Antibody Fv variants against FMN reductase from Hyphomicrobiales

Target: MKEPRIVGISGNARRPSKTRALVCTVAERIAQRHGFTVDLFDLVDLGPSVETTREEASKETTRVLEAIEGADALIVGTPVYKGAYAGLLKHLFDLIDPLALKDRPVLLTAVGGGQRHSLIIEHHLRPLFGFFEALTIPTGVYASEQDVADGKVSDTAINARIDHAVDQLGVIIRTEAFRAA

Starting Fv, with heavy chain (HC) and light chain (LC) each numbered sequentially: VH: DVQLQESGPSLVKPSQTLSLTCSVTGDSIRNYFWSWIRKFPGNRLEYMGYVYYKDNTYYNPSLKSRISITRDTSKNQYYLDLNSVTTEDTATYYCANLMPFYWGQGTLVTVSA VL: DIVLTQSPATLSVTPGNSVSLSCRASQSVRSALHWYQQKSHESPRLLIKFASFLESGIPSRFSGSGSGTDFTLSINSVETEDFGMYFCQQMVNGRVTFGGGTKLEIK

Backbone model:
């Protein structure tokens, strides 16, 4: 079977980051359960400037945009900022070709300050990828900040939800790899 | 926490089969890739292969005519069989899960007459 | 298969100084490059995953960088417990390979 290109993008602008840790945990689980390698990015990888157009994008930003557009599947993670997804993450996706993510599997994750933000995935991330006509994984993964410590997701229920989301993604990826072959 | 422990003979004669067991505690082996890795004298690491869901396997091509990796999910154990060993198979053998690799303690196996 | 070439083969350092260890891949492994430490008479331990993600419980003096073909493991202010072997590893396309290792020893 041809190895799919899976790209993880975390919406943190600083390191260390609990959002980055959650995306990494999902990437590890994909490797552990399905044997696929994930290419991981965050907003630190864009470099110091924020460009307004695709034509003005730095080499660093262009590399990330091309990785996202070329991916067979995405893992997306955002911190909850002011009740919404990170603004710089939205900006990155504003530069993505509107046709590039059609039918692409997307696993959605978020980290926030409390359980009251758990609907950020359904109210903010899923509609964004709905614009792209992406195949968003039905199981989104929300963690509170206290559930992520020392780069590790400790909660048993959240880890079980990660496993479920990762297995849903695995099914879709294997189906698409079969068709493309 | 997942723990892995190798067991088996420390000395094997040339032309015999080297058989090792990895006992896993702290999680079920049903859903992960379970690997064997060896370290030769001189610190060279060689990935040998894995066993996976529904007993699917991968073997390093340099070993594939001689190697078998199997598992017993009821005992939470998996196994290495390496046929027709020579002195070049003298190494420390590790069991490990696939990515991130968490390694067992290792067991030195010497192949000599 | 993707060949991982580590350099230098041996690195002598006085405790308190900083060092960098190199791993070069024969073709791109993107960000999927992992680092292990193996001290004398111990099993390898995961230090860095996905080129730059520090494993839980590993001291912050360890860091990783790079992507594509050129990767670096950095140890800021080496401590006596850090001496031993360091290996890089990749598994692109399900094909696991290891680098030849770098021995970190006291100067």
């Amino acid at each position: 079977m041809k190895e799919p290109r899976i790209v993880g993008i975390s919406g943190n602008a600083r390191r260390p980051s609990k959002t980055r840790a959650l995306v990494c945990t999902v990437a590890e689980r994909i490797a552990q359960r399905h044997g696929f390698t994930v290419d991981l990015f965050d907003l630190v990888d864009l470099g110091p400037s924020v460009e307004t157009t695709r034509e003005e994008a730095s080499k660093e930003t262009t590399r990330v945009l091309e990785a996202i557009e070329g991916a067979d599947a995405l893992i997306v993670g955002t911190p909850v900022y002011k009740g919404a997804y990170a603004g710089l993450l939205k900006h990155l996706f504003d530069l993505i070709d509107p046709l590039a993510l059609k039918d692409r599997p997307v696993l959605l994750t978020a980290v926030g300050g409390g359980q009251r933000h758990s609907l950020i995935i359904e109210h903010h991330l899923r509609p964004l990828f709905g614009f792209f006509e992406a195949l968003t994984i039905p199981t989104g993964v929300y963690a509170s900040e206290q559930d992520v410590a020392d780069g590790k997701v400790s909660d048993t229920a959240i880890n079980a939800r990660i496993d479920h989301a990762v297995d849903q993604l695995g099914v879709i990826i294997r189906t698409e790899a079969f068709r493309a072959a | 926490d997942v723990q892995l422990q190798e067991s088996g003979p420390s000395l094997v004669k040339p032309s015999q089969t080297l058989s090792l067991t990895c006992s896993v505690t702290g999680d079920s082996i049903r859903n992960y890739f379970w690997s064997w890795i060896r370290k030769f004298p001189g610190n060279r690491l060689e990935y040998m292969g894995y066993v996976y869901y529904k007993d699917n396997t991968y073997y390093n091509p340099s070993l594939k005519s001689r190697i078998s990796i199997t598992r017993d999910t009821s005992k939470n154990q998996y196994y290495l069989d390496l046929n027709s060993v020579t002195t070049e198979d003298t190494a420390t053998y590790y069991c490990a899960n696939l990515m991130p690799f968490y390694w067992g303690q290792g067991t030195l196996v010497t192949v000599s007459a | 298969d993707i060949v991982l070439t580590q350099s230098p083969a041996t690195l002598s350092v006085t405790p308190g100084n900083s060092v960098s260890l190199s791993c070069r891949a024969s073709q791109s492994v993107r960000s999927a490059l992992h680092w292990y430490q193996q001290k004398s008479h111990e099993s390898p331990r995961l230090l860095i995953k996905f080129a730059s993600f520090l494993e839980s419980g590993i001291p912050s003096r360890f860091s990783g960088s790079g992507s594509g073909t050129d990767f670096t493991l950095s140890i800021n202010s080496v401590e006596t417990e850090d001496f031993g072997m360091y290996f890089c590893q990749q598994m692109v396309n399900g094909r696991v390979t290891f680098g030849g290792g770098t021995k970190l020893e006291i100067k």

All structures here are computed, and every effect on binding is a prediction drawn from them, not a measurement.

1. In this model, LC p.Phe53Gly appears to leave the binder far worse at binding the target. LC Phe53, in CDR-L2, rests against target Arg20 and Cys24 on a helix and Leu40 on a strand. With glycine there, the complex cannot be placed reliably. The ring probably supplies a nonpolar bridge between helix and strand that glycine cannot. The starting design remains the incumbent.

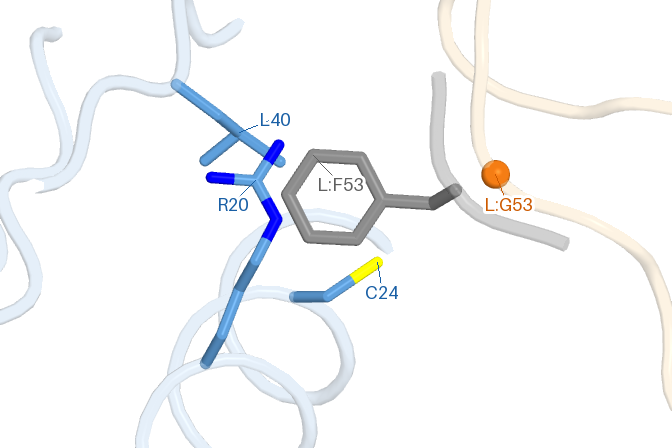
LC p.Phe53Gly near target Arg20, Cys24 and Leu40, with the old side chain gray, the new one orange and target residues blue, as in all close-ups. Dashes in these pictures mark polar contacts in a single prediction; the discussion ignores those that don't recur across predictions.

2. A change is made to the binder: HC p.Leu98Pro. The predicted outcome for binding is essentially no change. HC Leu98, in CDR-H3, only grazes target Gln32, while proline sits more closely against it. The loop seems to tolerate a rigid residue, but the closer contact brings no evident benefit. Leucine stays.

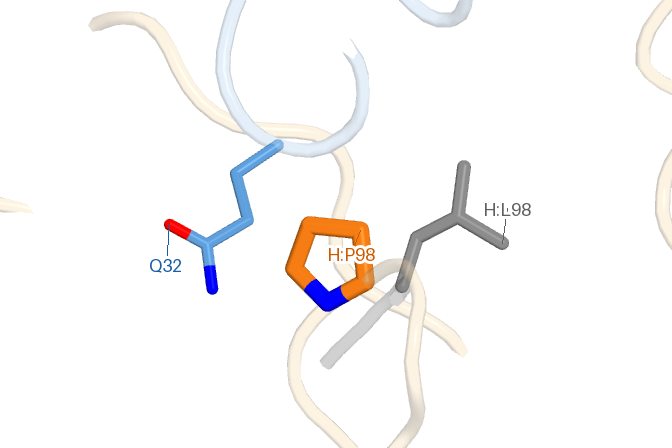
HC p.Leu98Pro beside target Gln32.

3. For variant LC p.Phe50Val, predicted target affinity versus the incumbent is far lower. LC Phe50, in CDR-L2, lies across target Cys24, Ala27, Glu28 and Leu40, a largely nonpolar patch where helix meets strand. The valine variant yields no dependable binding pose. Valine is hydrophobic too, but is probably too short to cover this patch. The mutation is dropped.

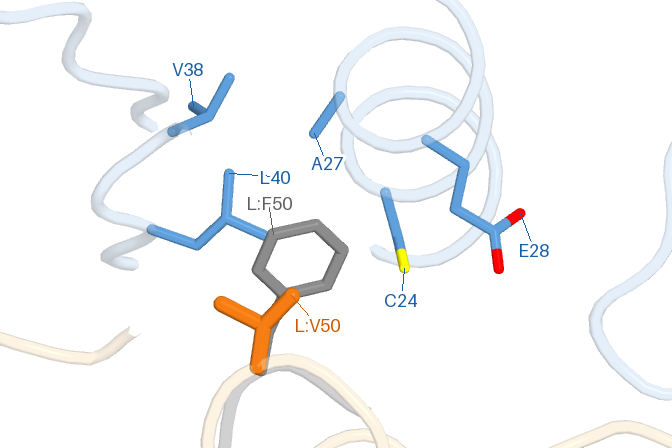
LC p.Phe50Val, laid onto the earlier design's pose, with target Cys24, Ala27, Glu28, Val38 and Leu40.

4. LC p.Phe50Tyr appears, in the model, to make the binder worse at binding the target. Tyrosine keeps the contacts with target Cys24, Ala27 and Leu40 but loses the one with Glu28. A ring seems to preserve much of the fit, which valine does not. The added hydroxyl makes no hydrogen bond to the target, however, and may be awkward to bury here. LC Phe50 stays.

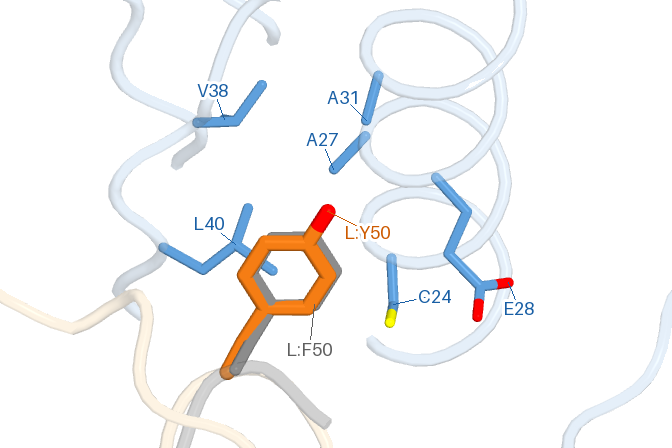
LC p.Phe50Tyr with target Cys24, Ala27, Glu28, Ala31, Val38 and Leu40.

5. Two changes are made together: LC p.Arg30Tyr/p.Val92Leu. The predicted outcome for binding is a steep decline. LC Arg30, in CDR-L1, lies against target Asp39 and Arg5, despite sharing the latter's charge. LC Val92, in CDR-L3, just brushes target Glu3 and Thr37. The variant has no reliable docked structure. Losing a positive charge near Asp39 or crowding from the larger leucine could be responsible, and the two cannot be separated. Neither is kept.

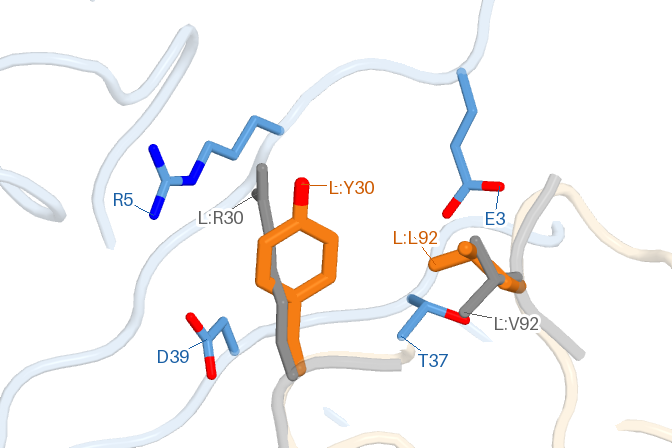
LC p.Arg30Tyr/p.Val92Leu, laid onto the earlier design's pose, with target Glu3, Arg5, Thr37 and Asp39.

6. For variant HC p.Leu98Asp/LC p.Lys49Ser, computed affinity versus the incumbent is much lower. The framework residue LC Lys49 touches target Cys24 and forms a salt bridge with Glu28, while HC Leu98 has only its faint contact with target Gln32. The model finds no convincing arrangement for the variant. Serine cannot make the salt bridge, and aspartate adds negative charge facing the helix that carries Glu28. Either could hurt, and both are discarded.

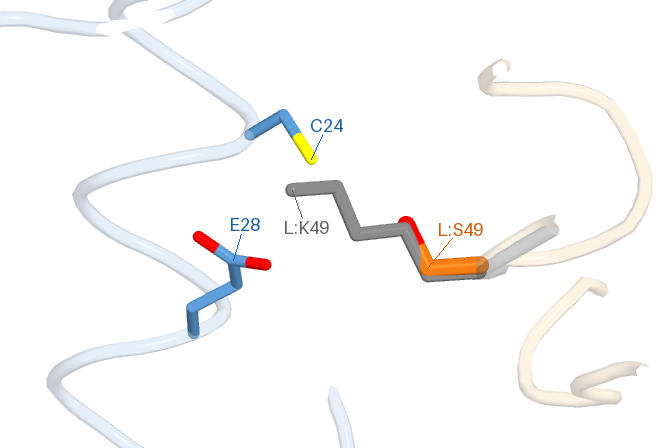
LC p.Lys49Ser, laid onto the earlier design's pose, with target Cys24 and Glu28.

7. In this model, HC p.Leu98Phe appears to leave the binder better at binding the target. Where leucine only skims target Gln32, phenylalanine reaches Gly35, in the loop just past the helix. HC Phe101 also gains contact with target Glu28. Glycine leaves its backbone exposed, and a broad ring may cover that surface in a way that leucine and proline do not. This variant becomes the incumbent.

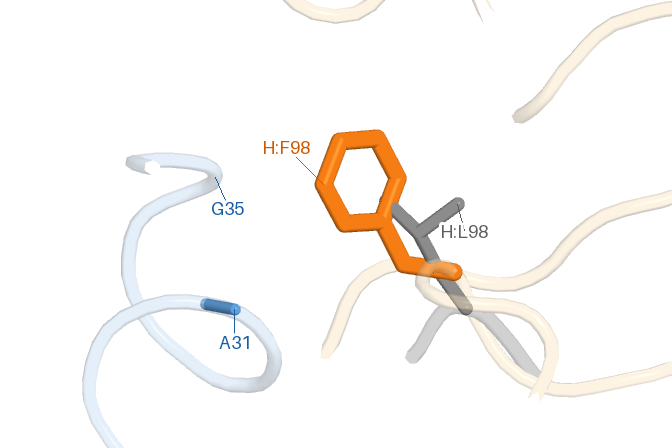
HC p.Leu98Phe with target Ala31 and Gly35.

8. The binder receives LC p.Ala32Leu/p.Gly94His. The expected outcome for binding is a decline. Leucine at LC 32, in CDR-L1, touches target Thr37 as alanine did. LC Gly94, in CDR-L3, is only marginally in contact with target Glu3, whereas histidine leans on Gly35 and hydrogen-bonds to its backbone. LC Arg30 gains a salt bridge with target Asp39 but leaves Arg5, and LC Ser31 loses its hydrogen bonds to Asp39. The added bulk may shift CDR-L1 along the strand, though neither mutation can be singled out. The incumbent stands.

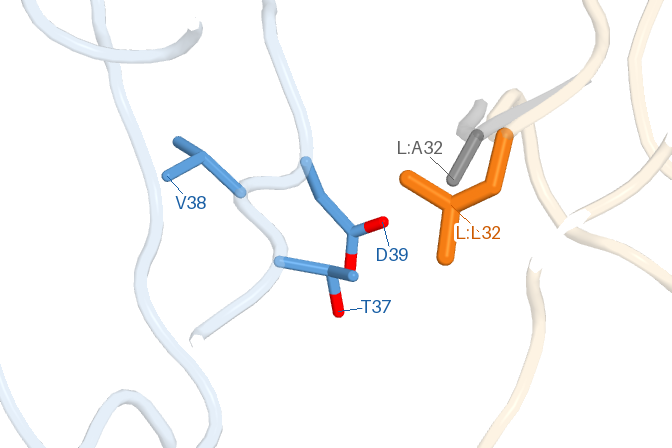
LC p.Ala32Leu with target Thr37, Val38 and Asp39.

9. For variant LC p.Ser31Thr/p.Ala32Ser, predicted affinity versus the incumbent is higher. Threonine at LC 31 keeps serine's hydrogen bond to the backbone of target Leu40, gives up those to Asp39 and gains contact with Phe41. Serine at LC 32 keeps alanine's contact with target Thr37 and adds a hydrogen bond to it.

Elsewhere, LC Arg30 forms a salt bridge with target Asp39, HC Phe98 reaches target Ala31 and LC Ser56 meets target Lys152, while LC Gly57 loses its backbone hydrogen bond to target Asp150. Small hydroxyl side chains plausibly suit the strand's polar edge, but the gain belongs to the pair. Both mutations enter the incumbent.

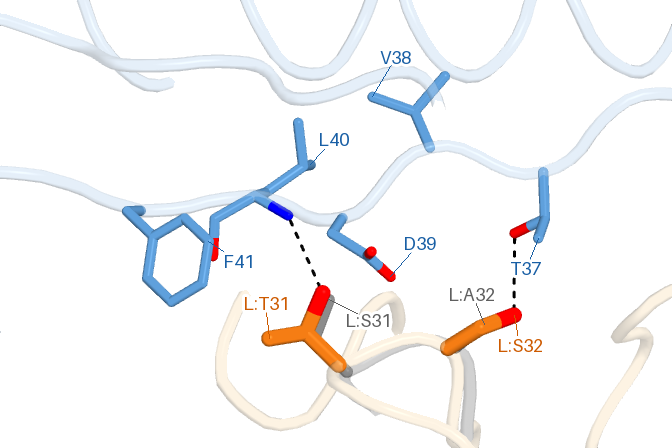
LC p.Ser31Thr/p.Ala32Ser with target Thr37, Val38, Asp39, Leu40 and Phe41.

10. HC p.Phe101Ser appears, in the model, to make the binder better at binding the target. The CDR-H3 phenylalanine simply lies against target Glu28, whereas serine hydrogen-bonds to both Glu28 and Gln32. These polar residues, a helical turn apart, probably favor a hydroxyl partner over a nonpolar ring.

Nearby, HC Tyr32 gains a hydrogen bond to target Arg33. HC Asn97 now touches target Gln32, and the HC Phe98 backbone hydrogen-bonds to it. HC Met99 loses contact with target Ala31, and LC Lys49 loses its close packing with target Glu28 but keeps the salt bridge. The variant is the new incumbent.

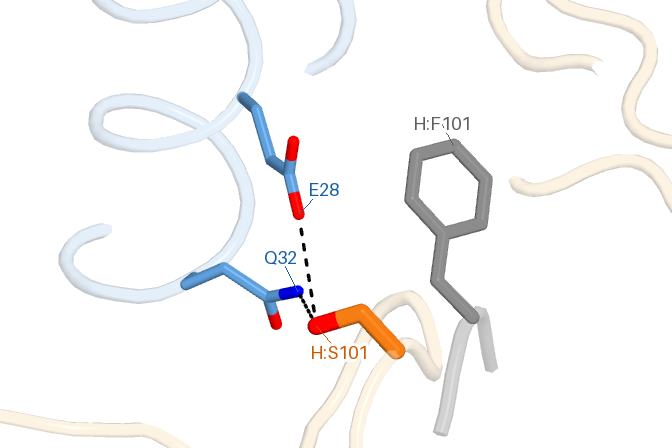
HC p.Phe101Ser with target Glu28 and Gln32.

11. A pair of changes is made: LC p.Phe50Lys/p.Gly94His. The modeled outcome for binding is a large decline. LC Phe50 loses the ring that covers target Cys24, Ala27, Glu28 and Leu40, and histidine replaces a glycine that hardly reaches target Glu3 and Gly35. No trustworthy pose emerges. Lysine is the likelier cause, since it puts a charge on a mostly nonpolar patch and LC His94 still allowed a pose in variant 8. It is not tested alone, however. Neither mutation is retained.

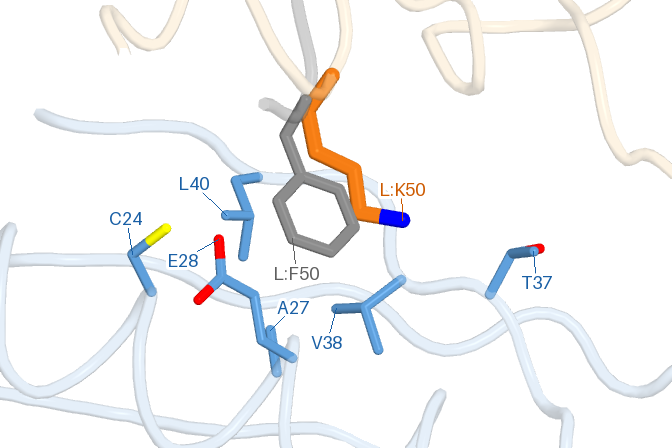
LC p.Phe50Lys with target Cys24, Ala27, Glu28, Thr37, Val38 and Leu40.

12. For variant LC p.Ser52Asn, predicted affinity versus the incumbent is similar. Serine and asparagine at this CDR-L2 position both hydrogen-bond to target Arg20. Each offers the arginine an oxygen acceptor, which may be why they are interchangeable. Serine stays.

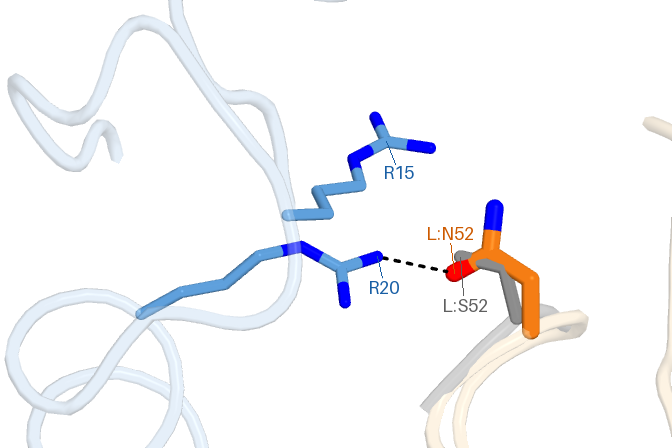
LC p.Ser52Asn with target Arg15 and Arg20.

13. In this model, LC p.Arg30Lys appears to leave the binder no better or worse at binding the target. Lysine keeps the contact with target Asp39 and gives up both the contact and the close like-charge pairing with Arg5. The LC Thr31 backbone gains a hydrogen bond to Asp39. Relief from repulsion may be offset by lost contact. Unlike the tyrosine in variant 5, lysine preserves the positive charge. The incumbent keeps arginine.

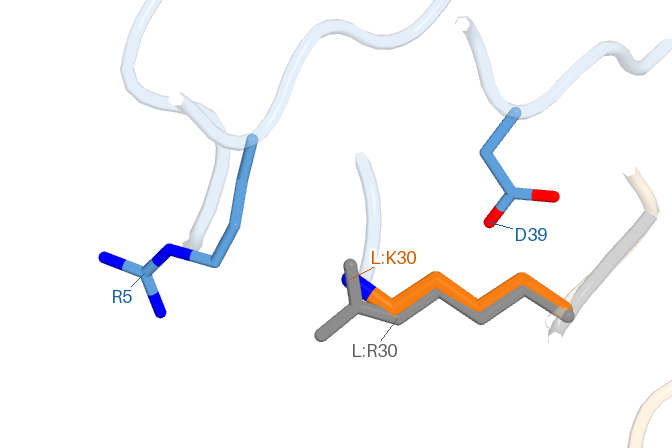
LC p.Arg30Lys with target Arg5 and Asp39.

14. A change is made to the binder: HC p.Tyr53Gln. The predicted outcome for binding is little or no change. HC Tyr53, in CDR-H2, rests against target Arg174 and hydrogen-bonds to it, while glutamine makes no persistent target contact. HC Tyr52 now touches target Arg33 and hydrogen-bonds to its backbone, and the LC Thr31 backbone bonds to target Asp39. HC Phe98 loses contact with target Ala31, and LC Asn93 its packing with target Glu3. The Arg174 contact seems dispensable, or else the gains compensate. Tyrosine stays.

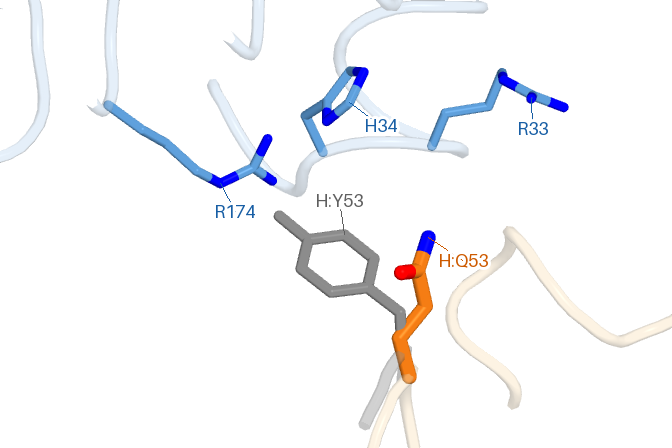
HC p.Tyr53Gln with target Arg33, His34 and Arg174.

The best design overall is variant 10, carrying HC p.Leu98Phe/p.Phe101Ser and LC p.Ser31Thr/p.Ala32Ser. Its interface is modeled with confidence, and it is predicted to bind far better than the starting Fv.

Final sequence: VH: DVQLQESGPSLVKPSQTLSLTCSVTGDSIRNYFWSWIRKFPGNRLEYMGYVYYKDNTYYNPSLKSRISITRDTSKNQYYLDLNSVTTEDTATYYCANFMPSYWGQGTLVTVSA VL: DIVLTQSPATLSVTPGNSVSLSCRASQSVRTSLHWYQQKSHESPRLLIKFASFLESGIPSRFSGSGSGTDFTLSINSVETEDFGMYFCQQMVNGRVTFGGGTKLEIK

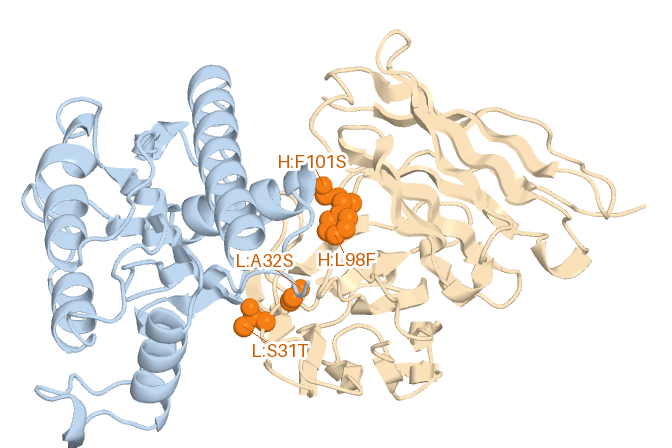
The whole final complex, with the target pale blue, the binder pale orange and the side chains that differ from the start as orange spheres.

The predictions favor a binder that covers the target's nonpolar patch at Cys24, Ala27 and Leu40 with phenylalanines at LC 50 and LC 53. A further phenylalanine at HC 98 suits target Ala31 and Gly35. Polar target residues appear to want small hydrogen-bonding partners: serine at HC 101 for Glu28 and Gln32 and, tested only as a pair, threonine and serine at LC 31 and LC 32 for the Leu40 backbone and Thr37. Positive charges at LC 49, facing target Glu28, and LC 30, near target Asp39, look worth keeping, though their removal is seen only in double mutants. LC 52 accepts serine or asparagine, LC 30 arginine or lysine, and HC 53 tyrosine or glutamine. The predictions argue against removing either CDR-L2 ring, making LC 50 more polar, or adding bulk at LC 32 and LC 94 together.